Side-chain replacements in an antibody against a K Homology domain

The target is a K Homology domain-containing protein from Gnathostomata.

Target sequence: MNHVSLSGLDSTQTSSHEIAIPNDLIGCIIGRQGSKINEIRQMSGAQIKISNPVEGSTDRQITITGSPANISLAQYLINARYGDSGSRP

Starting antibody Fv, with heavy chain (HC) and light chain (LC) each numbered sequentially: VH: QVQLVQSGAEVKKPGESLKISCKGSGYTFGKSPIGWVRQKPGKGLEWVGIIFPNLGSSRYSPSFQGLVTFSADKSSSTAYLQWSSLQASDTAIYYCARLINYDGSAILDVWGQGTTVTVSS VL: QSVLTQPPSASGTPGQRVTISCSGGSSNIGVLGVNWYQQLPATAPKLLIYNNNKRASGVSDRFSGSKSGTSASLAISGLQSVDEADYFCAALDVRTIQILFGGGTKLTVL

Co-folded model of the target and the binder:
Amino acid sequence: MNHVSLSGLDSTQTSSHEIAIPNDLIGCIIGRQGSKINEIRQMSGAQIKISNPVEGSTDRQITITGSPANISLAQYLINARYGDSGSRP
Amino acid sequence: QVQLVQSGAEVKKPGESLKISCKGSGYTFGKSPIGWVRQKPGKGLEWVGIIFPNLGSSRYSPSFQGLVTFSADKSSSTAYLQWSSLQASDTAIYYCARLINYDGSAILDVWGQGTTVTVSS
Amino acid sequence: QSVLTQPPSASGTPGQRVTISCSGGSSNIGVLGVNWYQQLPATAPKLLIYNNNKRASGVSDRFSGSKSGTSASLAISGLQSVDEADYFCAALDVRTIQILFGGGTKLTVL
């Protein structure tokens, strides 16, 4: 077994982190046919779940699951998709 | 054993097309992206870009956008790097490498042996 | 395009300690770990250090790494002639989702 196989063994407790993203910004993160969020999944090693749309809600929940390092990388990659301002014109 | 094996050396003339290959074995090919790295004679490593075989998407370094094309064939576990019209400045060694997330870090853990491409008149 | 900055060369005599610096920015080394690759003459690069200071499997404890802010350093203690190689730092840039390499440092063992 090479050192890559060690990353497939979860010897560290996984956790989940939730963030809320405005509905009008979630598309930047998902990308066409989910391509952008799937790239983030592969790069970060995190499981990423985006809640279904809810009538009356202005936000979507994103649940990021994995080790602290997986979650941190996923958060940085997600934040990069819609800028650091957190606001729309 | 995880392995990336690249196609053999190429000697081409300016204006010719070329497609070189990178075959993966010992792992589920589409689970990890494949990065491409160029090294001109006597120079450092340059990121060419990345292909996500299972997703059918690629990200090119700005310096290579429009100059090369990535593709992959999941059934043969092979990634490809392709030029439609080679120039002398494309003379270099081209490496493929598997990108994985290991302990929260994105690393190039397995490299192919490199394909030497020589473009000369 | 965006690259990490390394000195082009470094040298030392056997037994000495040598350091190689790497400078990046706030969207790469400033927020993510740096990796180091060793390229021995006429060979493909191989992973040496990942996530700033962690050695890849089979790498001697003579190799160590560190990061401060947007800069990183690779140190080689007990320098040996077999360490003569090119050394490249690398980091993911979160803004562009590209791997950035340093220009490489050619280490000469005198």
């Amino acid at each position: 077994m090479n050192h890559v196989s060690l990353s497939g063994l979860d010897s560290t407790q996984t956790s989940s982190h939730e963030i809320a993203i405005p509905n009008d910004l979630i598309g930047c993160i998902i990308g066409r046919q989910g391509s952008k969020i799937n790239e983030i999944r592969q790069m970060s090693g995190a499981q990423i779940k985006i809640s279904n749309p809810v009538e009356g809600s202005t936000d979507r929940q994103i649940t990021i699951t994995g080790s602290p390092a997986n979650i941190s990388l996923a958060q940085y990659l997600i934040n990069a998709r819609y800028g650091d301002s957190g606001s729309r014109p | 054993q995880v392995q990336l094996v690249q196609s053999g050396a190429e000697v081409k003339k300016p204006g010719e097309s070329l497609k070189i290959s990178c075959k993966g074995s010992g792992y589920t090919f589409g689970k990890s992206p494949i990065g491409w790295v160029r090294q001109k004679p006597g120079k450092g490593l340059e990121w060419v870009g990345i292909i996500f075989p299972n997703l059918g998407s690629s990200r090119y370094s700005p310096s290579f956008q429009g100059l090369v094309t990535f593709s992959a064939d999941k059934s043969s576990s092979t990634a490809y790097l392709q030029w439609s019209s080679l120039q002398a400045s494309d003379t270099a060694i081209y490496y493929c490498a598997r990108l994985i997330n290991y302990d929260g870090s994105a690393i190039l853990d397995v490299w192919g042996q490199g394909t030497t491409v020589t473009v000369s008149s | 395009q965006s690259v990490l900055t390394q000195p082009p060369s470094a040298s030392g005599t056997p037994g000495q300690r040598v350091t190689i610096s790497c400078s990046g920015g706030s969207s790469n080394i400033g927020v993510l770990g740096v990796n180091w690759y060793q390229q021995l003459p006429a060979t493909a690069p191989k992973l040496l250090i990942y996530n700033n200071n962690k050695r890849a499997s089979g790498v001697s404890d003579r190799f160590s790494g560190s990061k401060s802010g947007t800069s990183a350093s690779l140190a080689i203690s007990g320098l040996q002639s077999v360490d003569e190689a090119d050394y490249f730092c690398a980091a993911l840039d979160v803004r562009t989702i590209q791997i950035l390499f340093g220009g490489g440092t050619k280490l000469t063992v005198l």

Every structure and effect described here comes from computed predictions of the interface, not from measurement.

HC P33 grazes target Q42. What does HC P33Y do?

Result: It is predicted to be severely damaging, and the mutant cannot be placed reliably on the target. Tyrosine may be too large for a spot that suits compact, rigid proline.

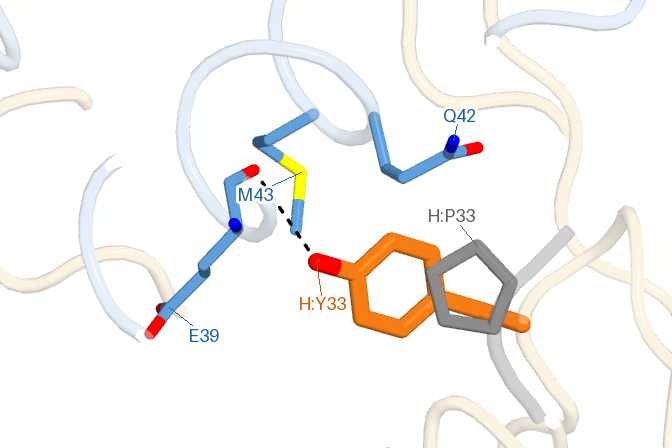
HC P33Y near target E39, Q42 and M43, with the old side chain gray, the new one orange and target residues blue. These views use one predicted model apiece and draw its polar contacts as dashes; the text counts only contacts that most of the models share.

HC N101 lies against target M43, S44 and G45, and hydrogen-bonds to N70 and the backbone of M43 and S44. How does HC N101Y fare?

Result: A much weaker binder is expected, with an uncertain orientation. A bulky ring probably cannot reproduce the small amide's hydrogen bonds.

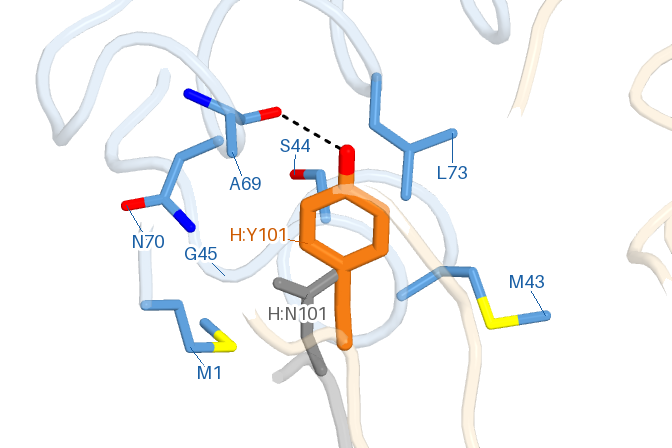
HC N101Y beside target M43, S44, G45 and N70.

HC Y102 brushes target S7, while HC D109 has no consistent target partner. What follows from HC Y102N with HC D109L?

Result: The pair is predicted to impair binding greatly, and no dependable complex emerges. The sparse original contacts do not explain this.

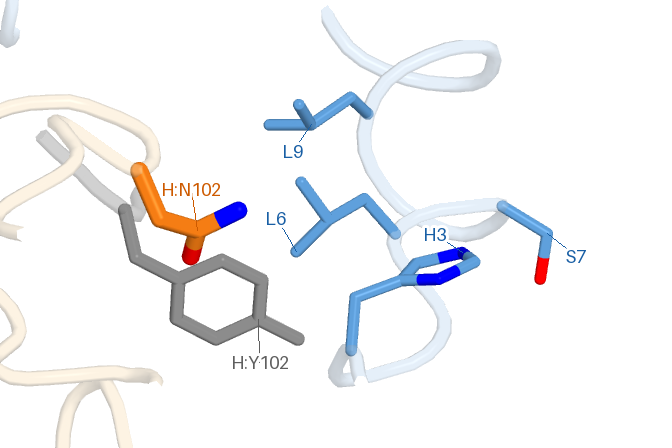
HC Y102N near target L6, S7 and L9.

Return to HC N101 and its bonds to target M43, S44 and N70. What about HC N101D?

Result: This is predicted to be damaging, though less so than tyrosine, and the placement is unclear. Aspartate keeps the shape but adds a charge and loses the amide's hydrogen-bond donor, so size alone seems insufficient.

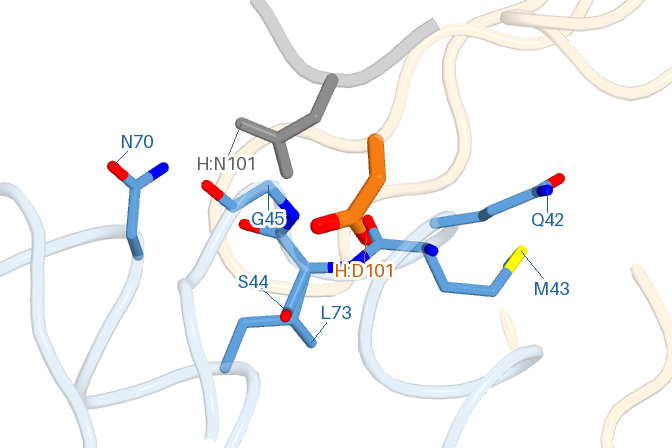
Overlay of HC N101D with target M43, S44 and N70.

HC L55 rests on target N38 and E39, and HC S57 hydrogen-bonds to E39. What happens with HC L55V and HC S57D?

Result: The mutant is expected to be a weaker binder, with unresolved contacts. Aspartate may repel target E39, or valine may lack leucine's reach.

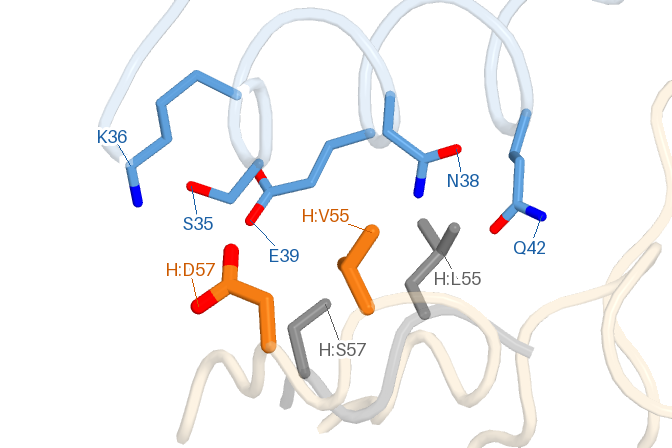
HC L55V and HC S57D near target N38 and E39.

LC V94 leans on target Y76, and LC I97 on target L77. How does this helix receive LC V94W and LC I97W?

Result: Heavy damage is predicted, with no trustworthy arrangement of the partners. Two tryptophans may overcrowd the surface despite matching its hydrophobic character.

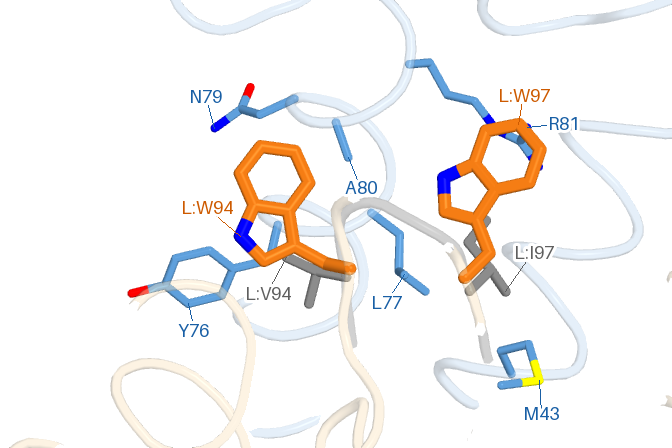
Overlay of LC V94W and LC I97W with target Y76, L77 and R81.

HC F52 covers target E39, Q42 and M43, while HC N101 bonds to target M43, S44 and N70. What comes of HC F52L plus HC N101F?

Result: A far weaker binder is expected, and its contacts cannot be assigned. Losing the amide fits the earlier HC N101 mutants, but the smaller leucine could also contribute.

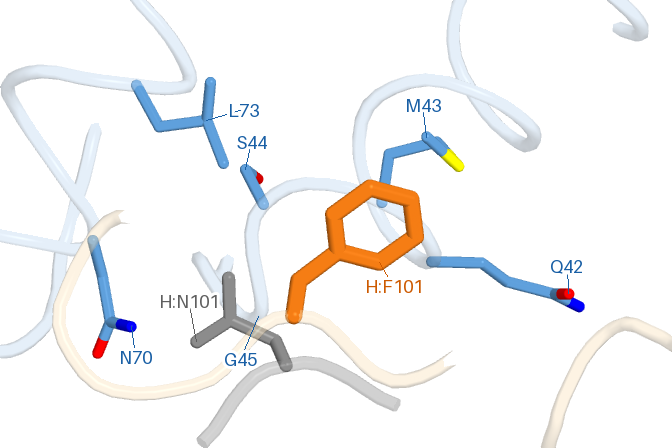
Overlay of HC N101F with target M43, S44 and N70.

LC L32 sits against target L73. What is the effect of LC L32V?

Result: It is predicted to improve binding, and this mutant replaces the starting design as the current lead. Valine only skims target L73, but the LC R95 backbone now hydrogen-bonds to target R81, which LC I97 also meets. The shorter side chain may let the neighboring loop settle closer.

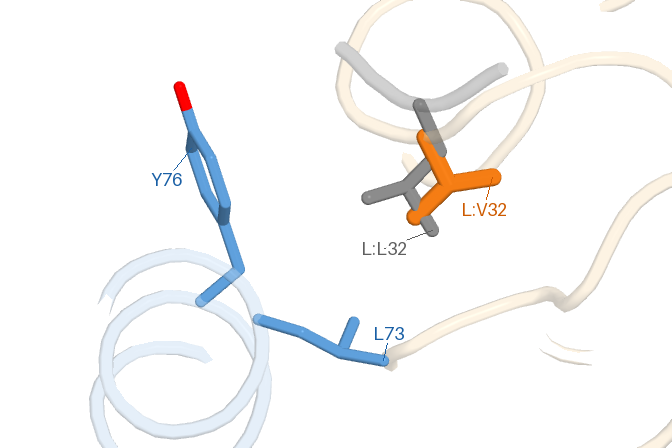
LC L32V beside target L73 and Y76.

In the current lead, HC P33 lightly touches target Q42 and M43. Where does HC P33G take us?

Result: It is predicted to be highly damaging. Glycine still grazes target Q42, but the antibody shifts, loses both new contacts with target R81, and brings HC R59 near the likewise positive target K36. Since tyrosine also fares poorly, proline probably matters for both its size and its rigidity.

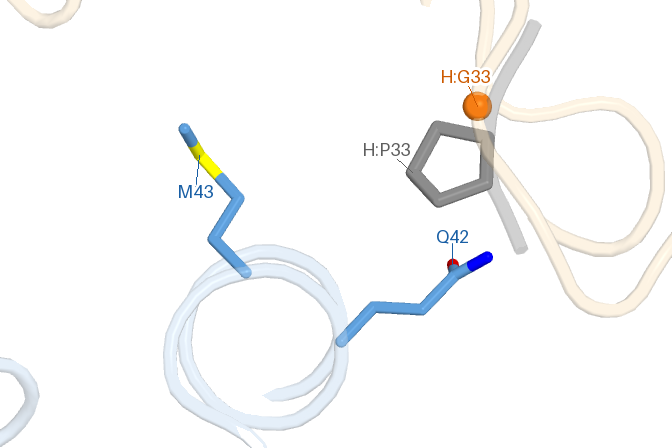
HC P33G near target Q42 and M43.

HC F52 spans target E39, Q42 and M43, and HC L99 also presses on M43. How do HC F52Y and HC L99K perform?

Result: Binding is predicted to be sharply impaired, leaving the geometry undetermined. Burying lysine's charge against methionine is a plausible cost, although the added hydroxyl cannot be excluded.

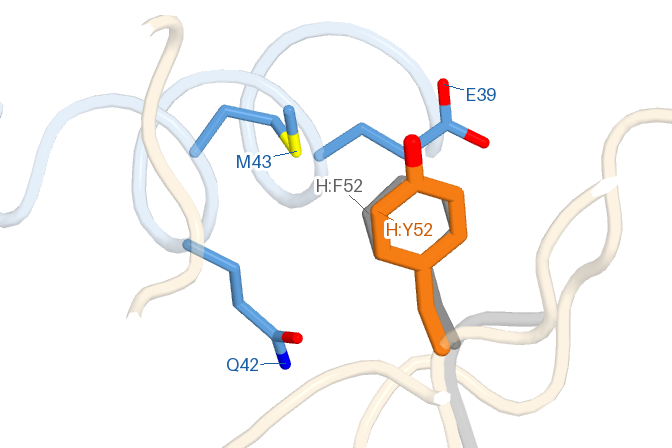
Overlay of HC F52Y with target E39, Q42 and M43.

HC G30 just reaches target Q42, and HC A106 just reaches target M43. What do HC G30T and HC A106N bring?

Result: The pair is predicted to be advantageous, and both join the current lead. The HC T30 backbone hydrogen-bonds to target Q42, while HC N106 lies against target M43 and bonds to its backbone. HC P33 settles onto target Q42 and HC N54 bonds to target N38, though HC L55 leaves target E39. The added hydrogen bonds probably help, but neither replacement can be credited alone.

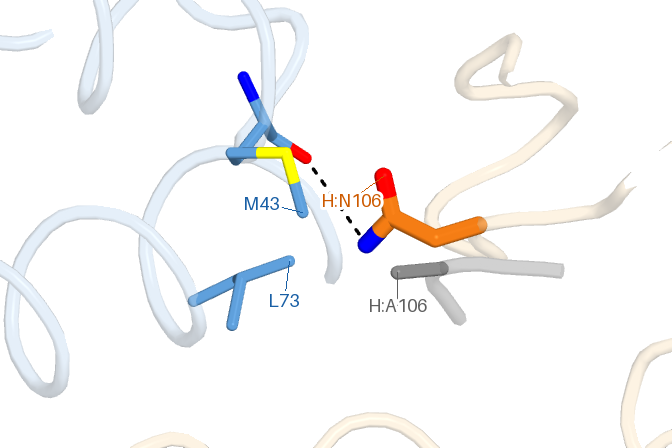
HC A106N beside target M43 and L73.

With HC N106 bonded to target M43, and HC F52 still on target E39, Q42 and M43, what of HC F52W with HC N106K?

Result: This mutant is expected to be a much weaker binder, with no clear docking position. The larger ring may crowd the helix, or lysine may be too long to replace the amide.

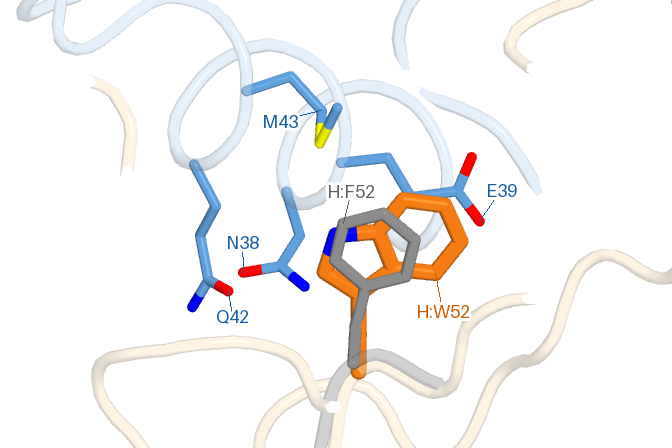
Overlay of HC F52W with target E39, Q42 and M43.

LC V94 still contacts target Y76. What does LC V94W do by itself?

Result: It is predicted to impair binding severely. Tryptophan touches target Y76 and A80, but the bonds from HC T30 to target Q42 and HC N54 to target N38 disappear, as does the packing of HC R59 against target E39. Bulk on one helix may lever the antibody away from the other.

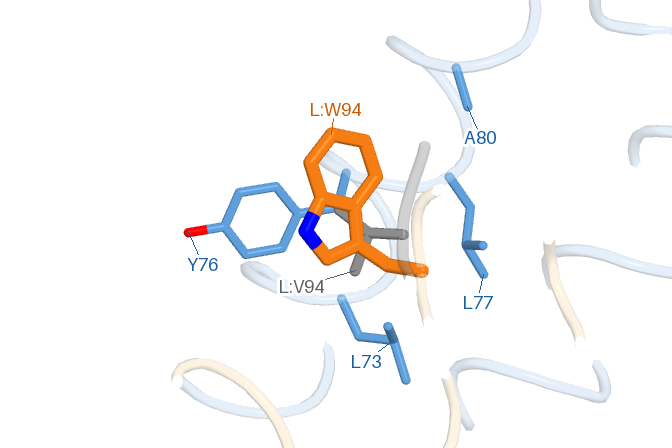
LC V94W near target Y76, L77 and A80.

HC K31 skims target Q42, and LC I97 nestles among target M43, L77 and R81. How do HC K31V and LC I97Y compare?

Result: They are predicted to be tolerated, with about no change, and neither is carried forward. Valine still skims target Q42. Tyrosine keeps isoleucine's partners, adds target I40 and hydrogen-bonds to the L77 backbone. HC N101 gains packing against target M43 while HC L99 and HC N106 lose theirs, and LC R95 loses its bond to target R81. The gains and losses appear to cancel.

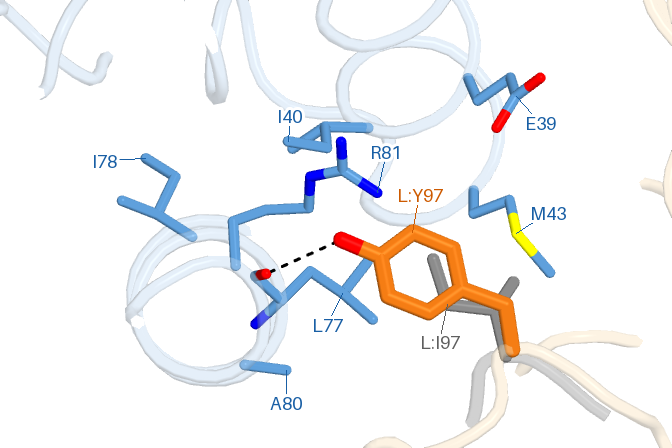
LC I97Y among target I40, M43, L77 and R81.

Consider LC V94 against target Y76 again. What happens with LC V94E?

Result: A far weaker binder is expected, without a reliable structure. Glutamate's charge probably suits this hydrophobic patch poorly, and together with the tryptophan result it suggests a need for something small and nonpolar.

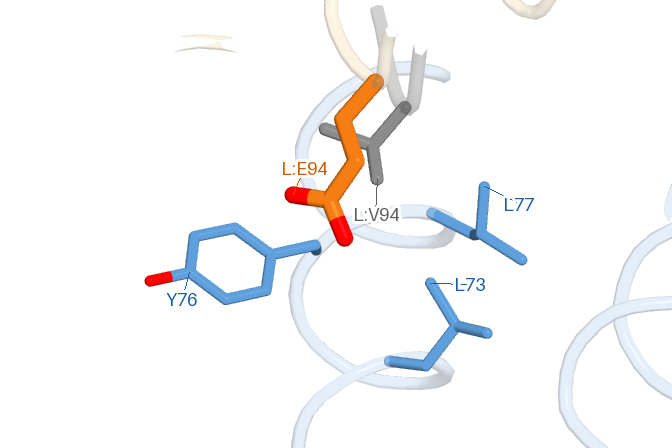
Overlay of LC V94E with target L73, Y76 and L77.

HC Y102 now has no lasting target contact, and HC G104 brushes target A69, N70 and L73. What follows from HC Y102R with HC G104Q?

Result: The pair is predicted to improve binding and enters the current lead. HC Q104 hydrogen-bonds to target S72, HC R102 finds no regular partner, and LC L92 loses its packing against target L73. The new bond is a plausible reason, but the two replacements are not tested separately.

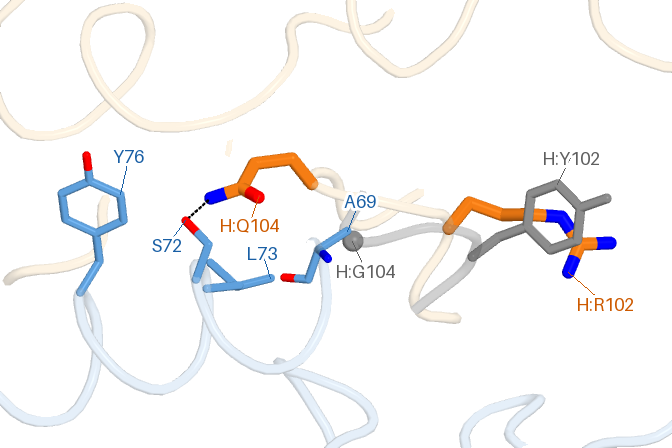
Overlay of HC G104Q and HC Y102R with target A69, S72 and L73.

The best design overall carries LC L32V and HC G30T, Y102R, G104Q and A106N. Its interface is modelled with confidence, and it is expected to be a much stronger binder than the start.

Final sequences: VH: QVQLVQSGAEVKKPGESLKISCKGSGYTFTKSPIGWVRQKPGKGLEWVGIIFPNLGSSRYSPSFQGLVTFSADKSSSTAYLQWSSLQASDTAIYYCARLINRDQSNILDVWGQGTTVTVSS VL: QSVLTQPPSASGTPGQRVTISCSGGSSNIGVVGVNWYQQLPATAPKLLIYNNNKRASGVSDRFSGSKSGTSASLAISGLQSVDEADYFCAALDVRTIQILFGGGTKLTVL

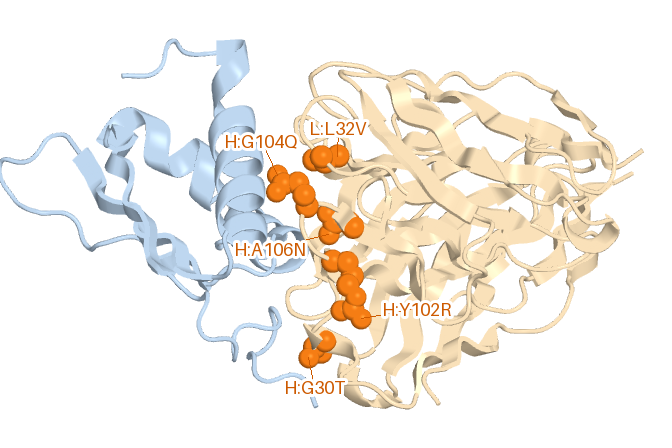
The whole final complex, with the target pale blue, the binder pale orange and side chains that differ from the start as orange spheres.

What, then, does this target want? The predictions favor hydrophobic side chains around target M43, supplied by HC I50, F52 and L99 and LC L92 and I97. Beside them, they favor neutral amides: HC N101 and N106 for the target M43 backbone, HC N54 for target N38, and HC Q104 for target S72. Target E39 takes a hydrogen bond from HC S57 and a salt bridge from HC R59, while target Q42 meets the HC T30 backbone and the compact proline at HC 33. Along the target helix bearing L73, Y76 and L77, small nonpolar residues are preferred at LC 32 and 94, with the LC V94 and R95 backbone bonding to target R81.

The predictions argue against replacing HC P33 or HC N101, and against bulk or negative charge at LC 94. Less certainly, since the evidence comes from paired replacements, they also disfavor changing HC F52, placing lysine beside target M43, or facing target E39 with an acid.